Designing a minibinder against an archaeal cysteine-rich small domain-containing protein

Target, a cysteine-rich small domain-containing protein from Archaea (possibly one domain of it): MNVHVEEAVKYGKILGPNKDCSYYPCHFDGQDCTWCFCPFFPCKDNVTGGRLTKGRLSGDLVWSCENCSWIHKPEVASFVLRKMLGVIGKSEPTHSQLLGIREEVLKAYPP

Starting binder: QYLKRLKKIKKLAEKEFKKNENNERVKRAKKIVEFLLARKISDEALDQLLQIVDQFKPDDKHSLHKLESFAYSYGYKDVQ

Predicted structure:
């Protein structure tokens, strides 16, 4: 489990902006950094800003989240954490289960 | 299927790492990929890694950050 996620789970709340990170801000000023690597990758759903792009080395299509800011909005990140707390510490969720959580969060917080 | 993806990742990464071997971001990316491939990661994780490596650019710090953030899920620590 990602060390950032472990901390959020321990305290039961999102981490907020990580201003000590040399990459901050990756998407926007004030962003939450709990889900620095998106748990839904590759979601293959462009409604949140991701897109298929050409792989630089292979030329095959790959999923890019470069323009996805949705999960870094504090209210979205917080709801994702609440849903993830229901599955973390049990069997590792499948990608299908994670995408199901994503759909619940999208319904509550459309981009 | 696992071995096929593994070979593809090694081939793509080797091409980039050799081309730019003195670039600091490339050196760091190489360490991360070697760390990940030394472990038994899932088929899903290999597929994710393949996509991330295929988007890596030596002059794009965010492409390196994506690789780092992925690796942190597997216990990667940069100062070791």
């Amino acid at each position: 489990m990602n060390v950032h996620v472990e901390e959020a789970v321990k305290y039961g709340k999102i981490l907020g902006p990580n201003k000590d990170c040399s990459y901050y801000p990756c998407h926007f000023d004030g962003q939450d950094c709990t889900w620095c690597f998106c748990p839904f990758f590759p979601c293959k759903d462009n409604v949140t800003g991701g897109r298929l792009t050409k792989g630089r080395l292979s030329g095959d299509l790959v999923w890019s989240c470069e323009n996805c800011s949705w999960i870094h909005k504090p209210e979205v990140a917080s709801f994702v954490l609440r849903k993830m707390l229901g599955v973390i510490g049990k069997s590792e969720p499948t990608h299908s289960q994670l995408l199901g959580i994503r759909e619940e969060v999208l319904k509550a917080y459309p981009p | 299927q696992y071995l096929k993806r593994l070979k593809k990742i090694k081939k793509l990464a080797e091409k980039e790492f050799k081309k730019n071997e003195n670039n600091e971001r490339v050196k760091r990316a190489k360490k991360i990929v070697e760390f990940l491939l030394a472990r038994k990661i899932s088929d899903e994780a290999l597929d994710q890694l393949l996509q991330i490596v295929d988007q890596f650019k030596p002059d794009d710090k965010h492409s390196l950050h994506k690789l780092e953030s992925f690796a942190y899920s597997y216990g990667y620590k940069d100062v070791q």

All structures and outcomes here are computed predictions rather than measurements, and real binding may differ.

1. Problem: Binder Arg5, in helix 1, has no lasting contact with the target. What does Arg5Glu do? Solution: Predicted binding is weaker, so the starting design remains the parent sequence. The binder shifts, and its Gln48 and Gln51 lose their hydrogen bonds to the backbone of target Phe41 and Trp63, respectively. Reversing the charge may act indirectly, but no contact at position 5 explains the result.

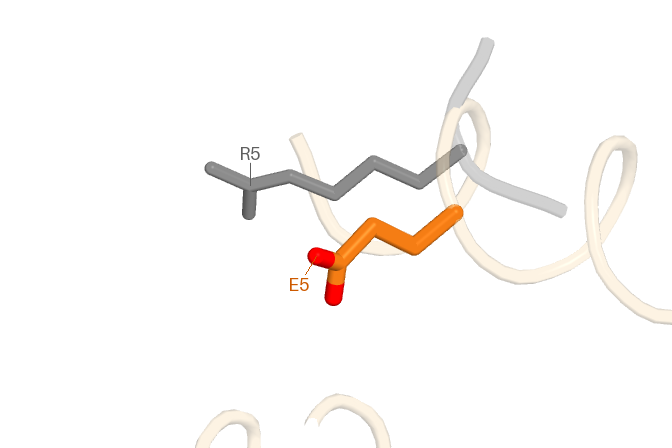
Arg5Glu, with no target residue near enough to draw; close-ups show the old side chain in gray, the new one in orange and target residues in blue. In every panel, a dashed line is a polar contact in that particular model; some don't hold up in repeat predictions, and the text doesn't count them.

2. Problem: Binder Glu14, also in helix 1, makes no steady contact with the target. How does Glu14Asp fare? Solution: Predicted binding is essentially unchanged, and the change is not kept. Aspartate makes no contact either, and probably matters little because it preserves the charge.

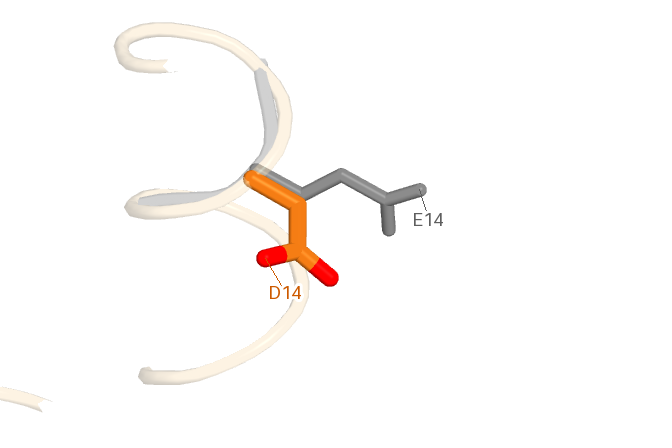
Glu14Asp, with no target residue close enough to show.

3. Problem: Binder Lys57, in the loop between helices 3 and 4, lies against target Arg56. What follows from Lys57Asp? Solution: The change is computed to be favorable and enters the parent sequence. Asp57 stays against Arg56 and forms a salt bridge with it, while binder Asp54 gains a backbone-to-backbone hydrogen bond with target Leu57. Replacing a positive charge beside the arginine with a negative one likely turns repulsion into attraction.

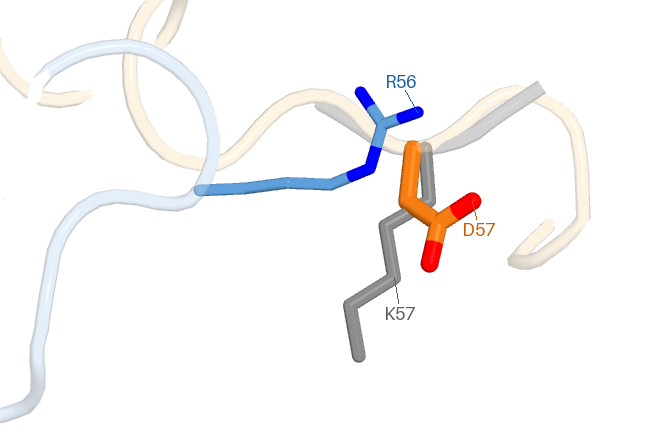
Lys57Asp beside target Arg56.

4. Problem: Binder Gln48, in helix 3, rests on target Phe41 and hydrogen-bonds to its backbone, while binder loop residue Pro58 only grazes target Arg56. What happens with Gln48Tyr and Pro58Asp together? Solution: The pair is predicted to destabilize the complex and is dropped. Tyr48 touches target Phe37 and Phe41 and bonds to the backbone of Cys38, while Asp58 finds no partner. The binder moves, and its Ile52 loses both phenylalanines. The larger ring may displace helix 3, or the loop may need proline's rigidity; the trial cannot separate these.

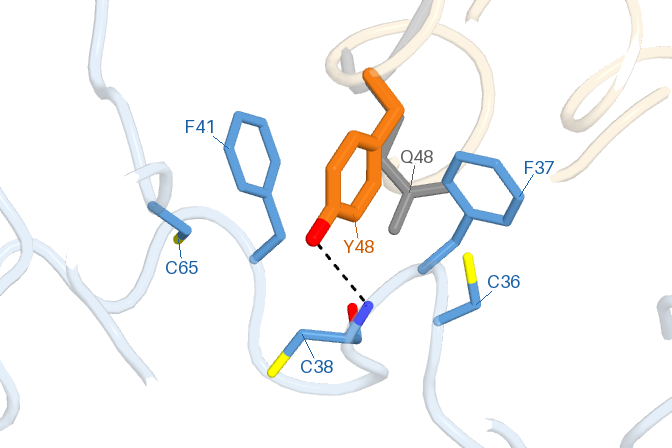
Gln48Tyr near target Phe37, Cys38 and Phe41, with the old binder overlaid on the new pose.

5. Problem: Binder Lys77, in the loop after helix 4, has no regular partner on the target. Does Lys77Tyr alter predicted binding? Solution: The change is computed to be about neutral, and the parent sequence stands. Tyr77 reaches target Val3, but this nonpolar contact apparently adds little.

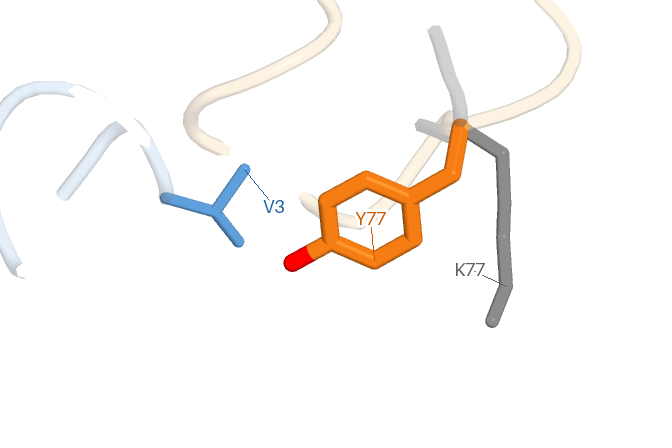
Lys77Tyr beside target Val3.

6. Problem: Binder Asp54, in helix 3, nestles against target Gly55, Ser58 and Val62, near the like charge of Asp60. Its backbone pairs with those of target Arg56 and Leu57, and its side chain hydrogen-bonds to Ser58 and to the backbone of Leu57 and Ser58. Binder Glu68, in helix 4, touches and hydrogen-bonds to target Tyr23. What do Asp54Tyr and Glu68Arg do? Solution: Predicted binding is far weaker, and neither is kept. The binder can no longer be placed reliably, so its new contacts are unknown. Either change could disrupt hydrogen bonding.

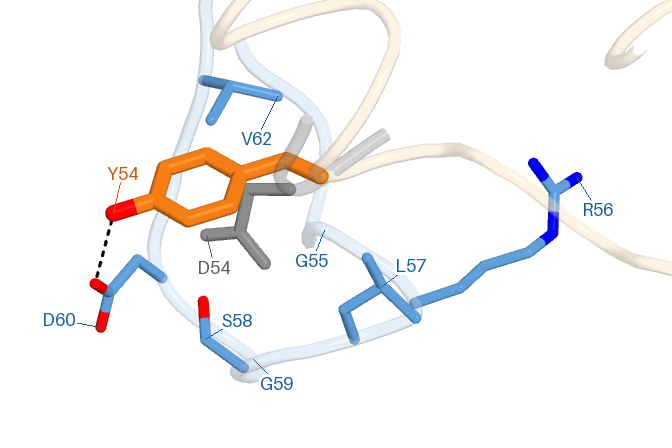
Asp54Tyr with target Gly55 through Asp60, and Val62.

7. Problem: Binder Asp54 bonds to the target's Arg56 to Ser58 loop and sits near the negative Asp60. What is the effect of Asp54Arg alone? Solution: The variant is a much poorer predicted binder and is discarded. No dependable bound arrangement emerges. Any attraction to Asp60 seems unable to replace a compact carboxylate accepting hydrogen bonds from the loop.

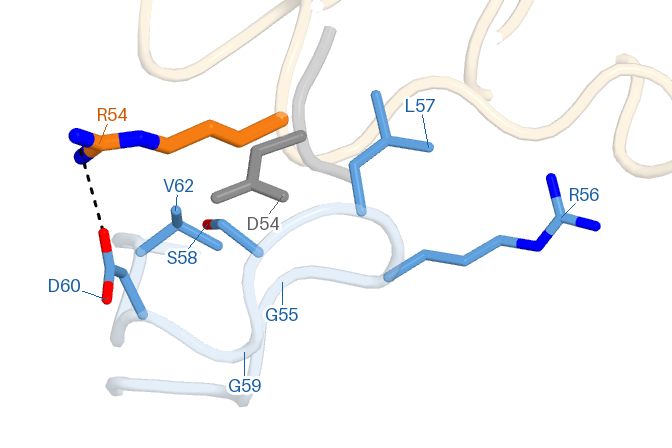
Asp54Arg among target residues including Leu57, Ser58 and Asp60.

8. Problem: Binder Lys8, in helix 1, forms a salt bridge with target Asp60. Binder Gln51, in helix 3, touches target Val62 and hydrogen-bonds to the backbone of Trp63. How do Lys8Arg and Gln51Lys fare? Solution: Together they are computed to be unfavorable and are left out. Arg8 retains the salt bridge, while Lys51 lies along target Phe41, Trp63 and Ser64 without the hydrogen bond, and the binder shifts. Losing that bond is a plausible cause, though neither change is tested alone.

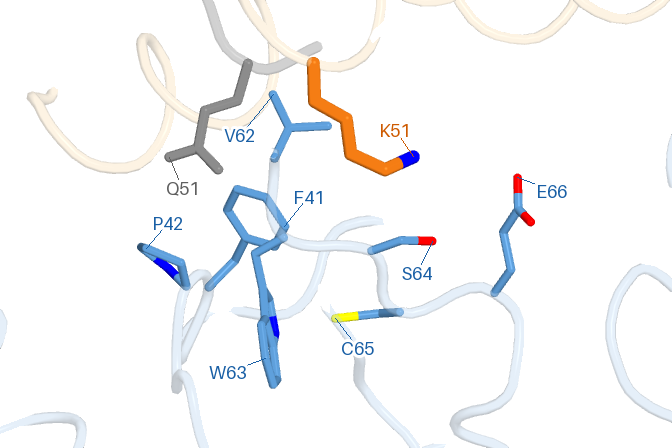
Gln51Lys with target Phe41, Val62, Trp63, Ser64 and their neighbors.

9. Problem: In the parent sequence, binder Glu44 of helix 3 only brushes target His95. What comes of Glu44Gly? Solution: Predicted binding stays about level, and Glu44 is retained. Gly44 just skims target Phe41. The binder repositions, losing hydrogen bonds to the backbone of target Phe41 and Trp63 but gaining one to Thr53 along with new packing, so gains and losses may cancel.

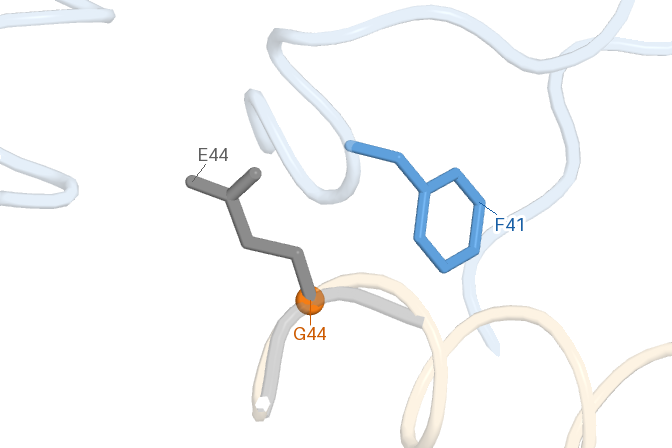
Glu44Gly near target Phe41, with the old binder overlaid on the new pose.

10. Problem: Binder Ser69, in helix 4, sits against target Cys36 and Phe37. What does Ser69Phe do on this nonpolar patch? Solution: It is predicted to destabilize the complex greatly and is not adopted. The binder's placement becomes uncertain. A phenyl ring probably needs more room than this site offers, however well it matches the chemistry.

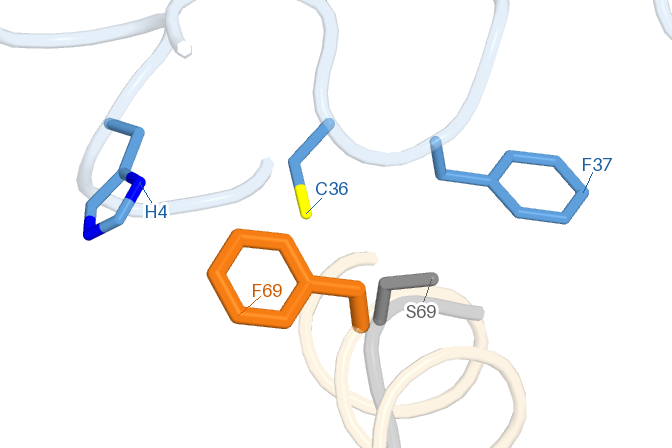
Ser69Phe with target His4, Cys36 and Phe37.

11. Problem: Besides its hydrogen bonds, binder Asp54 makes close contact with target Gly55, Ser58 and Val62. How does Asp54Phe compare? Solution: This design is expected to be a far weaker binder, so Asp54 stays. The prediction yields no trustworthy complex. Phenylalanine is bulky and its side chain cannot make aspartate's hydrogen bonds, both likely drawbacks against this loop.

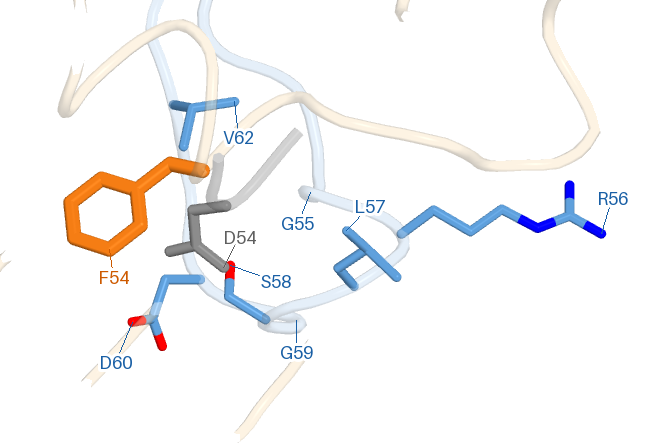
Asp54Phe among target residues including Gly55, Ser58 and Val62.

12. Problem: In helix 4, binder Lys66 lies on target Phe37 and Phe41, and binder Tyr72 touches target Asn2. What results from Lys66His with Tyr72Gln? Solution: Predicted binding is stronger, and both join the parent sequence. His66 keeps both phenylalanines, while Gln72 touches target Val3 and hydrogen-bonds to His4. Binder Ser73 and the backbone of Ser69 gain hydrogen bonds to target Asn2, and binder Gln51 reaches target Pro42. The slimmer glutamine may let the target's N-terminus settle closer, and histidine may suit the aromatic patch, but the credit belongs to the pair.

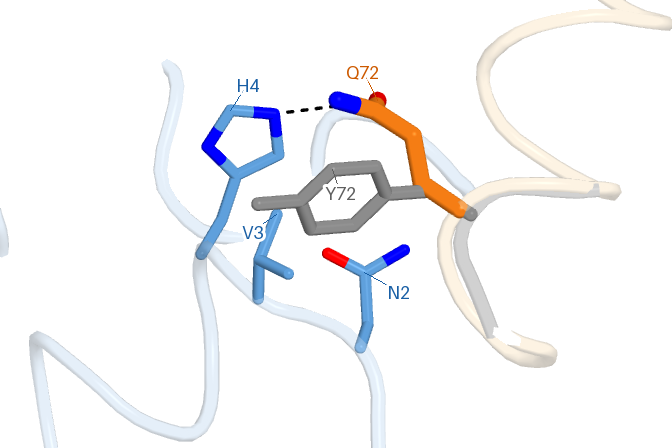
Tyr72Gln with target Asn2, Val3 and His4.

13. Problem: Binder Arg39, in helix 2, has no steady target contact, while binder Glu44 now touches and hydrogen-bonds to target His95. What do Arg39Lys and Glu44His bring? Solution: The pair is predicted to stabilize the complex and is carried forward. Lys39 remains unengaged, His44 rests on His95 without the hydrogen bond, and binder Gln51 gains contact with target Phe41. Packing between the histidine rings may help, although a contribution from Lys39 cannot be excluded.

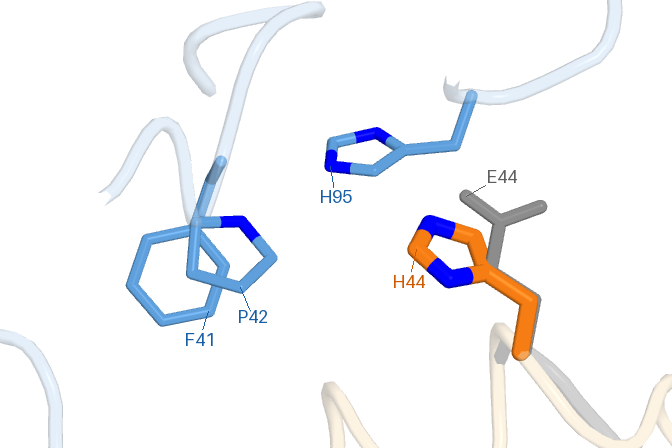
Glu44His with target Phe41, Pro42 and His95.

14. Problem: Binder Asp54 still bonds to the target's Arg56 to Ser58 loop, and binder Glu68 to target Tyr23. What is expected from Asp54Glu with Glu68Arg? Solution: The combination is computed to be strongly unfavorable and is rejected. Glu54 keeps most loop contacts but loses the side-chain bond to the Leu57 backbone and the packing against Ser58. Arg68 leaves Tyr23, and binder His44 moves from target His95 to Cys38 and Pro39. The longer acid, the lost tyrosine contact or both could be responsible.

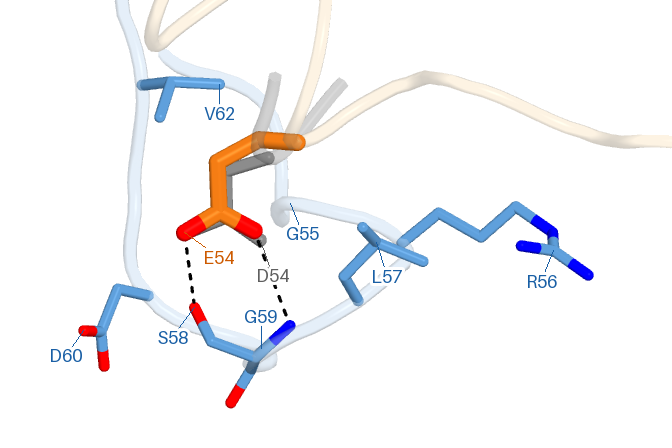
Asp54Glu with target Gly55 through Asp60, and Val62.

15. Problem: Neither binder Lys11, in helix 1, nor Lys30, in helix 2, holds a contact with the target. How do Lys11Arg and Lys30His fare? Solution: They give a far poorer predicted binder, and the parent sequence is unchanged. Neither new residue engages the target, and binder Ser73 loses its hydrogen bond to target Asn2. The contacts do not explain so large an effect.

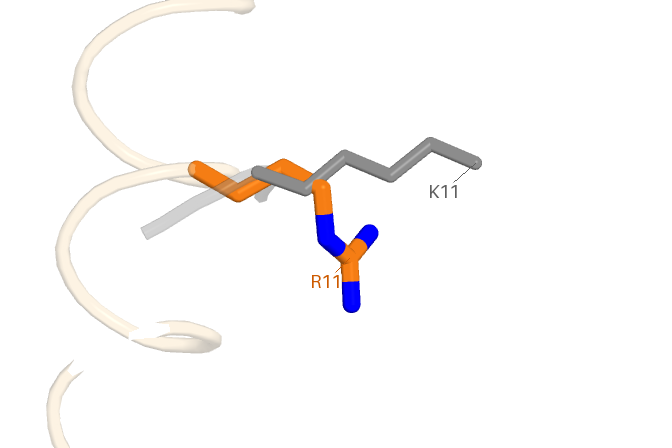
Lys11Arg, with no target residue within drawing range.

16. Problem: Binder Val33, in helix 2, has no lasting target contact. Binder Ser69 touches target Cys36 and Phe37, and its backbone bonds to Asn2. What follows from Val33Ala and Ser69Ala? Solution: The result is expected to be a weaker binder, and both changes are set aside. Ala69 still meets Cys36 and Phe37, but binder positions 69 and 73 lose their bonds to Asn2, while Ser73 gains a backbone bond with target Met1. That rearrangement may be costly, or the smaller residue at 33 may loosen the binder's own fold.

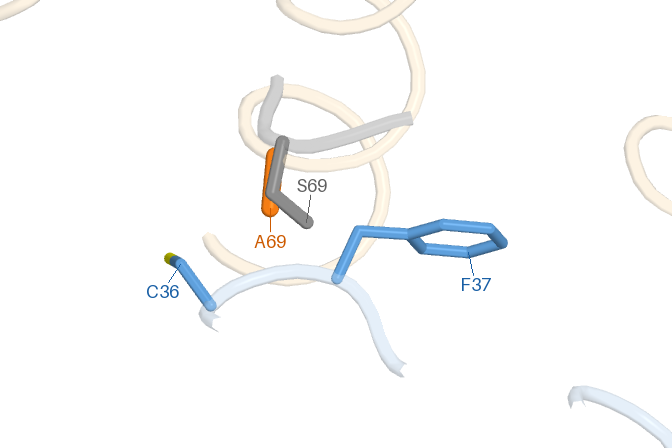
Ser69Ala with target Cys36 and Phe37.

The best design overall comes from trial 13 and is a far better predicted binder than the start. It carries Arg39Lys, Glu44His, Lys57Asp, Lys66His and Tyr72Gln.

Final binder: QYLKRLKKIKKLAEKEFKKNENNERVKRAKKIVEFLLAKKISDHALDQLLQIVDQFDPDDKHSLHHLESFAQSYGYKDVQ

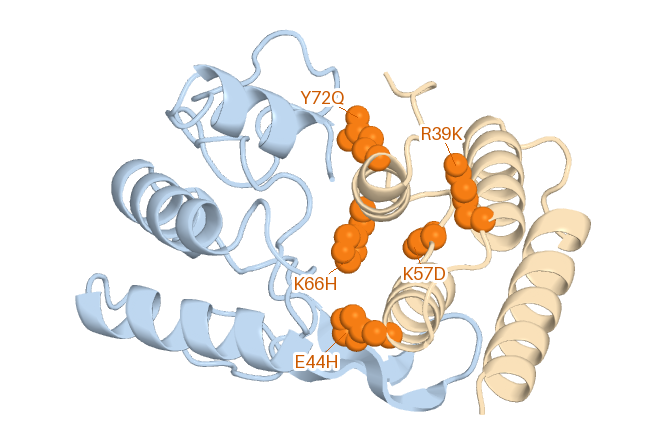
The final complex, with the target in pale blue, the binder in pale orange and side chains that differ from the start as orange spheres.

The predictions most clearly favor aspartate at binder position 54, where a short hydrogen-bond acceptor fits the target's Arg56 to Ser58 loop. They also prefer aspartate to lysine at binder position 57, beside target Arg56, although that salt bridge does not persist in the final model. Binder Lys8 and Glu16 supply opposite charges to target Asp60 and Arg56, respectively.

Along binder helix 3, the favored design keeps Gln48, Gln51 and Gln55 bonding to the target backbone. Binder Ile52, His66 and Phe70 cover the target's Phe37 and Phe41 patch, with a small serine at 69 alongside and Glu68 bonding to target Tyr23. Binder His44 meets target His95, and the polar Gln72 and Ser73 engage the target's N-terminus. The support for His44, His66 and Gln72 comes only from paired changes.

The predictions argue against aromatic residues or arginine at binder position 54 and a large ring at 69, and less certainly against replacing Gln48, Gln51 or Glu68. They also suggest caution away from the interface, since changes to residues with no target contact can still weaken predicted binding.